The target was the UPF0237 protein ENN33_10635 from Ignavibacteria.

Target sequence: MEKFPADDSTPASNELAEGRVIITSFGLNEPGIVAAITKSLSEAKCDIQDISQKLMEEFFTMIMIVDITNSPKDFKELQQELKEVAEKLNIKIYLQHEDVFRMMHRL

Starting nanobody (VHH), numbered sequentially along the chain: EVQLVESGGGLVQAGGSLRLFCAASGFTSGVILDAWLRQAPGKRREWVALIILGGITDYADSVKDRFTISRDNAKNTVSLQMNSLKPEDTAIYFCARQGLGGSDLWGQGTQVTVSS

Predicted complex (target, then binder):
Amino acid sequence: MEKFPADDSTPASNELAEGRVIITSFGLNEPGIVAAITKSLSEAKCDIQDISQKLMEEFFTMIMIVDITNSPKDFKELQQELKEVAEKLNIKIYLQHEDVFRMMHRL
Amino acid sequence: EVQLVESGGGLVQAGGSLRLFCAASGFTSGVILDAWLRQAPGKRREWVALIILGGITDYADSVKDRFTISRDNAKNTVSLQMNSLKPEDTAIYFCARQGLGGSDLWGQGTQVTVSS
């Protein structure tokens, strides 16, 4: 984890410089779920690069690719905030570095 | 074309065990989430277990510690081990899959009946 001087306000680790994440959401479909998740990401200055949302009968699924490089919040802080959003909405939200996807699907 | 087919359902006495399988054909990459859901007579469908990218699993409170979801990438299957079955577990069980690129699949369901 880097803590040395850089041109940003948080001398964060190299992990933040490679900061694309996959956000997976699953639960019963109700109005306002997408808005709540995207509001949390917008307030954290995350850049949503792709969204794939599907309704599977009464269930909502959403997979997002999000760049967190410019966020003042690190991965763990974002994970905790999204966990709180998930609990309030009674859905599941998982945050994973994009590298997990690349390693799982390069075989 | 990718298809999901459930198997392993049947009749079992309370306290017994069953293992359900969900087979996928032709799928290559992009899978993020596999899930098991169930629908009891006269009730809304509920989720039971899920497994996501990286092997993270989660369970509904009603089945936690009794059910185990697992994925076999070599066989392209997902399974649900169901132990200590109760009459309340009686339902049609469905598997579901979502990945990047928008391919979302449901199975047709397999009946599980737990007799008292």

All structures and binding outcomes described here were computed, not measured.

The first round applied L50I/D58K/D104E to the starting nanobody. In CDR2, L50 lay against target F26 and Y94, while D58 formed a salt bridge with target K92 and a hydrogen bond with Y94. In CDR3, D104 touched target K54. The replacements were predicted to weaken binding greatly, so the starting sequence remained the working design. The variant could not be placed reliably on the target. A lysine facing target K92 may have turned attraction into repulsion, although that replacement was not tested alone.

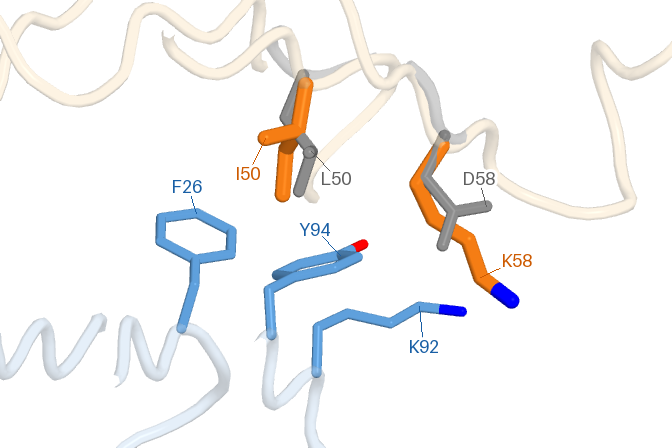
L50I/D58K laid onto the earlier pose near target F26, K92 and Y94, with old side chains gray, new ones orange and target residues blue. Each close-up shows one of several predicted models, with close polar atoms joined by dashes; the text goes by what most predictions agree on, which may be fewer bonds.

Round two tried I32Y/Q98L. I32 in CDR1 contacted target I22, T24, I63 and F101, and Q98 in CDR3 rested on target T61 and I63, hydrogen bonding to the threonine. Predicted binding was essentially unchanged, and the pair was not kept. Y32 only grazed target I63, but neighbouring V31 took up target I22, I63 and F101, perhaps compensating. L98 met target M56 and T61.

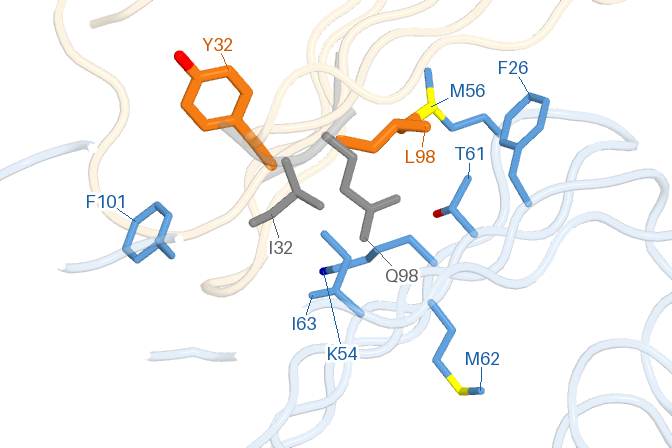
Q98L and I32Y with target M56, T61, I63 and F101.

In round three, G30Y/I52F replaced a CDR1 glycine that skimmed target F101 and H105 and a CDR2 isoleucine that touched target Y94. This left predicted binding about the same, and the working design stood. Y30 reached target F101 and L107, and F52 covered target T24, F26 and Y94. These additions may have been offset by the contacts that framework R45 lost with target E58 and F59, and binder L50 with target Y94.

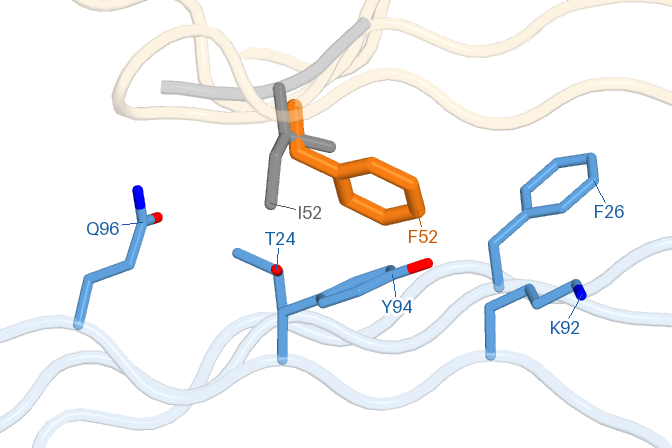
I52F beside target T24, F26 and Y94.

Round four combined I52L/Q98F, at the isoleucine on target Y94 and the glutamine on target T61 and I63. The pair was predicted to strengthen binding and entered the working design. L52 spanned target T24, Y94 and Q96, F98 lay on target M56 and T61, and binder G99 gained a backbone hydrogen bond to target S52. Leucine's different branching and a broad ring beside methionine plausibly fitted these strands well enough to outweigh lost hydrogen bonds to target T61 and Q96. Neither replacement could be credited separately.

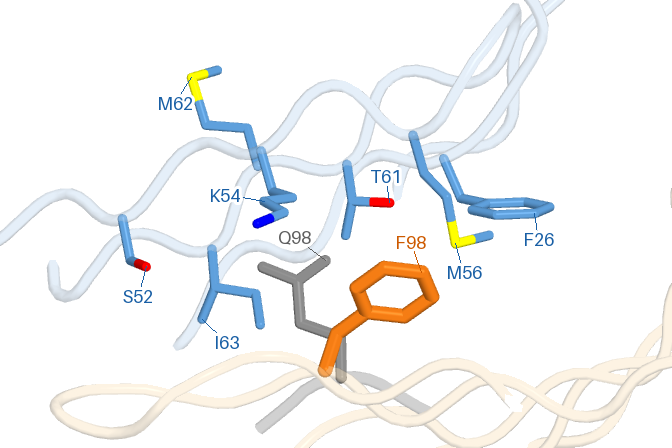
Q98F among target F26, M56, T61 and I63.

Round five placed two tyrosines in CDR2 with L50Y/G54Y. L50 sat on target F26 and Y94, whereas G54 only brushed target Q96, V100 and M104. Binding was predicted to weaken sharply, and both were dropped. Y50 retained the leucine's partners and added a hydrogen bond to target Y94, and Y54 reached target V100. Binder I56 lost target Q96 and G99 lost its backbone bond, but the contacts did not readily explain so large a decline.

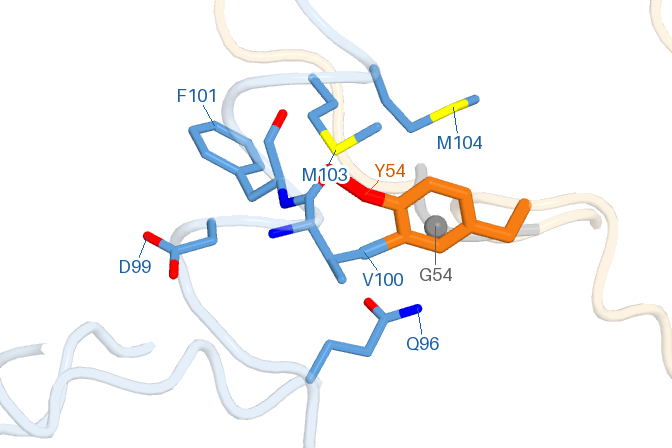
G54Y near target Q96, V100 and M104.

L53N/I56G followed in round six, also in CDR2. In the working design, L53 leaned on target F101 and H105, and I56 on target Y94 and Q96. The prediction was for much weaker binding, and the variant was discarded. The nanobody shifted, N53 retained only target F101, G56 had no stable partner, and F98 left target M56. Removing nonpolar bulk at two places probably deprived the loop of support.

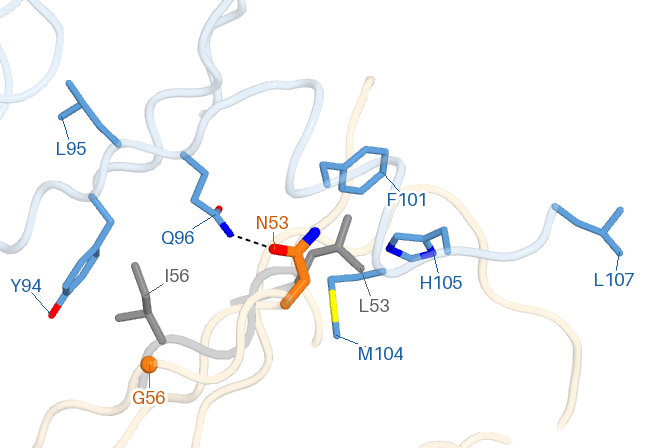
L53N and I56G with target Y94, Q96, F101 and H105.

Round seven introduced G30S/L100T/D104G. G30 had no persistent contact, while in CDR3, L100 lay on target I63 and I65 and D104 on target K54. No appreciable change in binding was predicted, and the set was not adopted. T100 and G104 made only glancing contacts, but S30 met target F101 and F98 gained target K54, which may have balanced the losses.

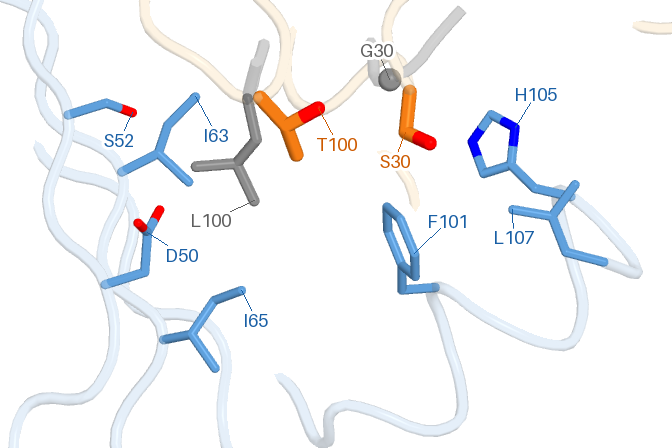
L100T and G30S with target I63, I65 and F101.

In round eight, L50Y/L52Q/D58T altered three CDR2 residues surrounding target Y94. L50 also touched target F26, L52 reached target T24 and Q96, and D58 paired with target K92. Together they were predicted to weaken binding severely and were rejected. No dependable pose emerged, so the cause could only be inferred: threonine cannot form the salt bridge, and both leucines had given way to more polar residues.

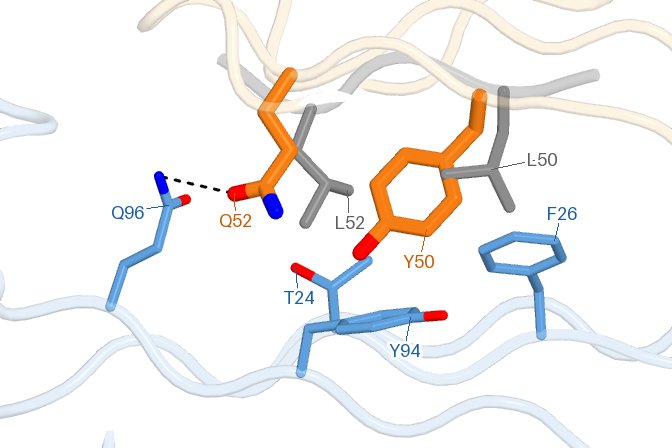
L52Q and L50Y near target T24, F26, Y94 and Q96.

Round nine tested G55Y/F98I. G55 in CDR2 scarcely reached target Q96, and F98 rested on target M56 and T61. Predicted binding fell steeply, leaving the working design unchanged. In a shifted pose, Y55 hydrogen bonded to target Q96 and touched M104, while binder L52 and I56 both lost that glutamine. I98 contacted target T61 and I63 but not M56. Either the added bulk in CDR2 or the missing ring in CDR3 could have unsettled the fit.

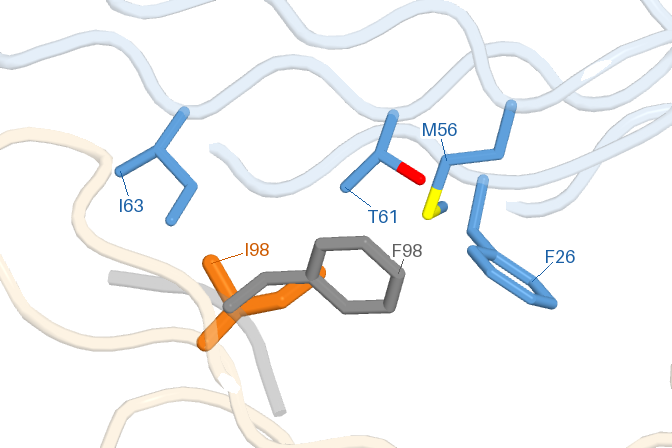
F98I with target F26, M56, T61 and I63.

The tenth round made L53I/G55L, at the leucine against target F101 and H105 and the glycine just within reach of target Q96. Binding was predicted to stay about level, and neither was retained. I53 kept both partners and added target M104, whereas L55 remained marginal. Binder position 53 thus appeared to tolerate another aliphatic side chain of the same size.

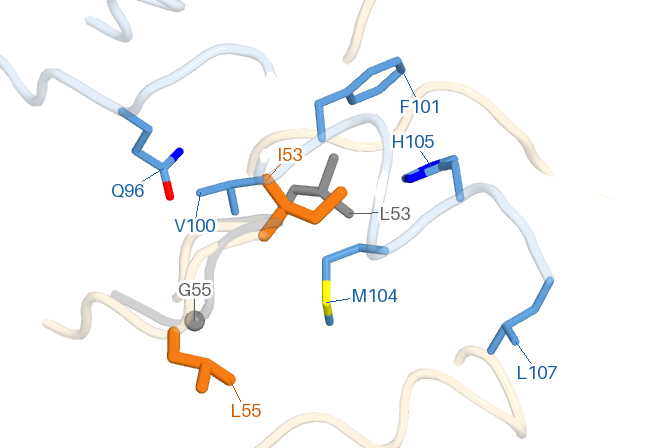
L53I and G55L beside target Q96, F101, M104 and H105.

Round eleven, L50K/D58K, put lysines in place of the leucine on target F26 and Y94 and the aspartate bonded to target K92 and Y94. These were predicted to weaken binding greatly and were set aside. As in both earlier rounds that changed these positions together, no reliable arrangement was found. Burying a charge in an aromatic patch and placing another beside target K92 were both plausible costs.

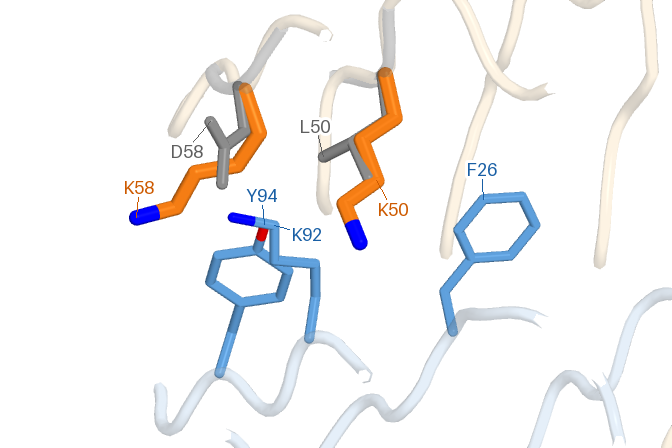
D58K and L50K laid onto the earlier pose, with target F26, K92 and Y94.

Round twelve examined G54S/G99S/L100T. G54 lay at the fringe of target Q96, V100 and M104, G99 made its backbone bond to target S52, and L100 touched target I63 and I65. The combination was predicted to weaken binding and was not kept. The pose moved, with S54 on target M104, T100 on target F101 and S99 hardly engaged. Target K54 gained a backbone hydrogen bond from binder G102 and a salt bridge from D104. However, binder L52 lost target T24 and Q96, and I56 also lost the glutamine, suggesting that a looser CDR2 outweighed those gains.

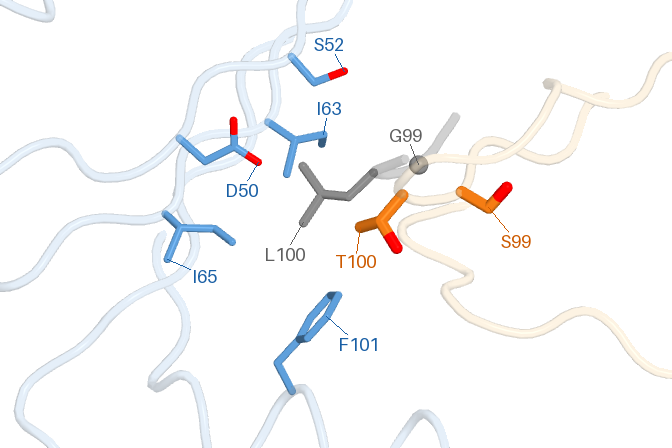
L100T and G99S near target S52, I63, I65 and F101.

In round thirteen, L50Y/L52E/L53F replaced three CDR2 leucines that between them covered target T24, F26, Y94, Q96, F101 and H105. Far weaker binding was predicted, and the working design was retained. The variant had no trustworthy pose to interpret, though a partly buried glutamate would probably be costly. All three variants carrying L50Y had fared badly, always alongside other replacements.

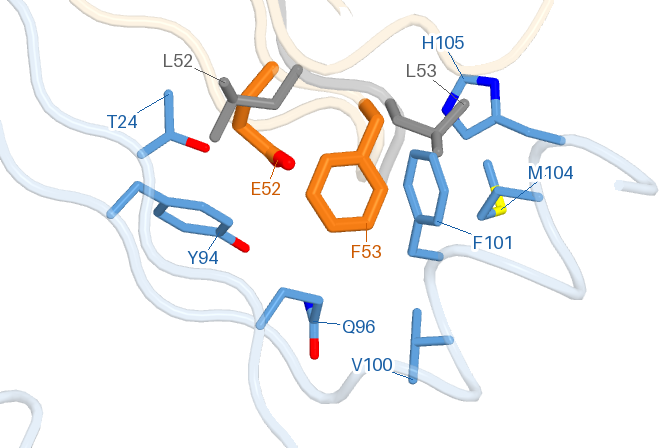
L53F and L52E with target T24, Y94, Q96 and F101.

Round fourteen brought L52Q/F98M/D104N. L52 contacted target T24, Y94 and Q96, F98 contacted target M56 and T61, and D104 contacted target K54. The set was predicted to weaken binding and went no further. Q52 and N104 formed hydrogen bonds to target Q96 and T61, respectively, but M98 lay on target T24, T61 and I63, away from M56, and binder I56 lost both its partners. The new polar bonds apparently did not repay the disturbed packing.

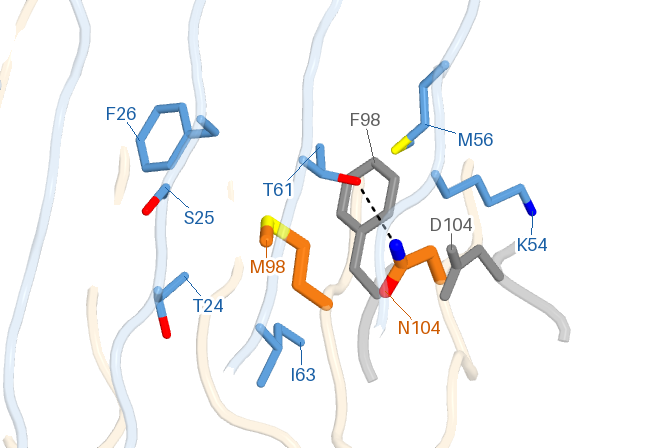
F98M and D104N among target T24, K54, M56, T61 and I63.

G54M/D104W, in round fifteen, enlarged the glycine near target V100 and M104 and the aspartate on target K54. Predicted binding weakened, so the pair was left out. M54 engaged target V100 and M104, and W104 spread over target F26, K54, M56 and T61. Yet the nanobody shifted, separating L52 from target T24 and Q96 and I56 from target Y94. Accommodating the larger residues seemed to come at the expense of existing CDR2 contacts.

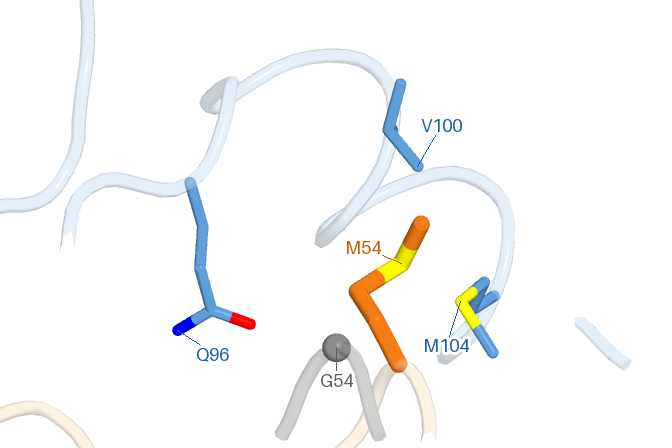
G54M beside target Q96, V100 and M104.

Round sixteen tried V31L/G99S/L100T. V31 in CDR1 had no lasting contact, G99 bonded through its backbone to target S52, and L100 lay on target I63 and I65. The replacements were predicted to strengthen binding, and all three joined the working design. L31 settled on target I22, I63 and I65, while binder I32 released target I63. T100 touched target S52 and I63, and both S99 and G102 made backbone hydrogen bonds to target K54.

The same CDR3 pair had appeared in the weaker variant of round twelve, so the difference lay in adding V31L, retaining G54, or both. A reasonable reading was that the longer leucine covered the target's isoleucine cluster, letting CDR3 give up nonpolar bulk and bond along the neighbouring strand.

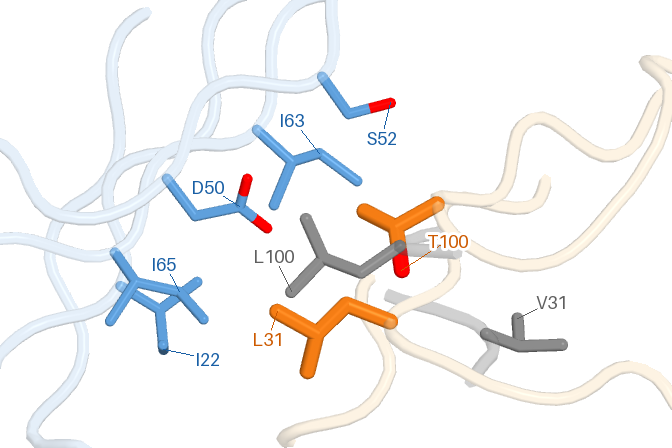
L100T and V31L with target I22, S52, I63 and I65.

Round seventeen made F98L/L105H in CDR3. F98 now contacted target F26, M56 and T61, and L105 only grazed target M56. A large weakening of binding was predicted, and neither was accepted. H105 remained peripheral, while L98 touched only target T61 and I63. CDR1 also rearranged: I32 regained contacts, but L31 lost target I22 and I63, and L33 lost target F26. The ring may therefore have helped to seat both loops, although an effect of the histidine could not be excluded.

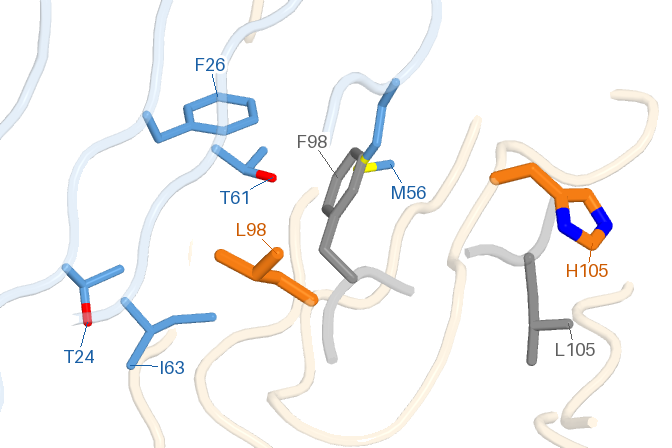
F98L and L105H near target F26, M56, T61 and I63.

In round eighteen, L31M/L33T changed the CDR1 leucines lying on the target's isoleucine cluster and on target F26, respectively. This was predicted to weaken binding greatly, and the working design stood. M31 kept target I22 and I63 but exchanged I65 for F101, T33 merely brushed target T24, and framework R44 lost a salt bridge with target E58. Withdrawing a leucine from the target's F26 ring was a likely contributor, though it was not isolated.

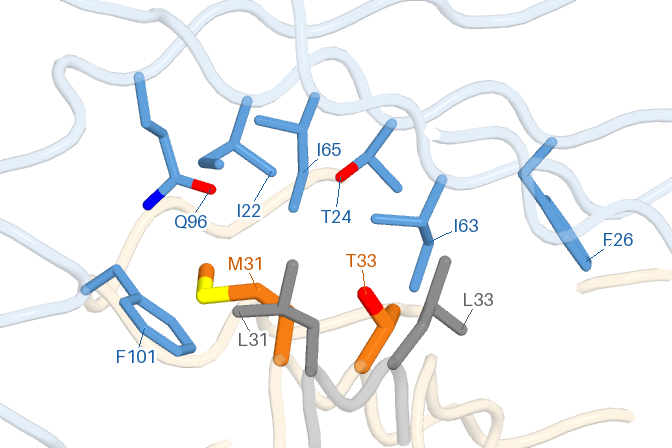
L31M and L33T with target I22, T24, F26, I63 and I65.

The best design overall was that of round sixteen, carrying V31L/I52L/Q98F/G99S/L100T. It was predicted to bind far more strongly than the starting nanobody, and its interface was modelled with moderate confidence.

Final sequence: EVQLVESGGGLVQAGGSLRLFCAASGFTSGLILDAWLRQAPGKRREWVALILLGGITDYADSVKDRFTISRDNAKNTVSLQMNSLKPEDTAIYFCARFSTGGSDLWGQGTQVTVSS

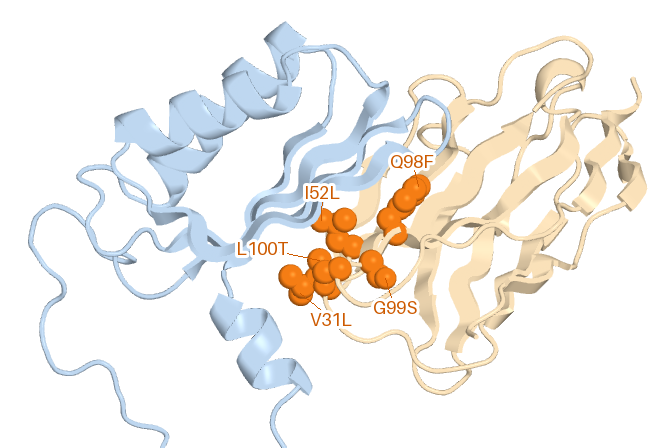
The whole final complex, with the target pale blue, the nanobody pale orange and side chains that differ from the start as orange spheres.

Taken together, the predictions favored a binder that covered the target's strands with well-fitted nonpolar side chains, although every inference came from grouped replacements. In CDR1, this meant leucine at position 31 for target I22, I63 and I65, and at 33 for target F26. In CDR2, it meant L50, L52 and I56 around target Y94, with leucine or isoleucine at 53 against the target's helical F101. In CDR3, it meant phenylalanine at 98 across target F26, M56 and T61. Framework L37, W47 and W106 extended this surface over target F59, F26 and M56.

Around that core, the favored design paired binder D58 with target K92 and Y94, binder R44 and R45 with target E58 and E57, and binder D104 and the CDR3 backbone with target K54. Small polar residues at 99 and 100 were favored in the company of L31. The predictions disfavored variants that changed binder L50 and D58 together, put polar or charged residues at 33, 50, 52 or 53, stripped the side chain from 56, enlarged G54 or removed the ring at 98. Extra contacts brought no predicted benefit when they came with CDR2 losing its hold on target Y94 or Q96.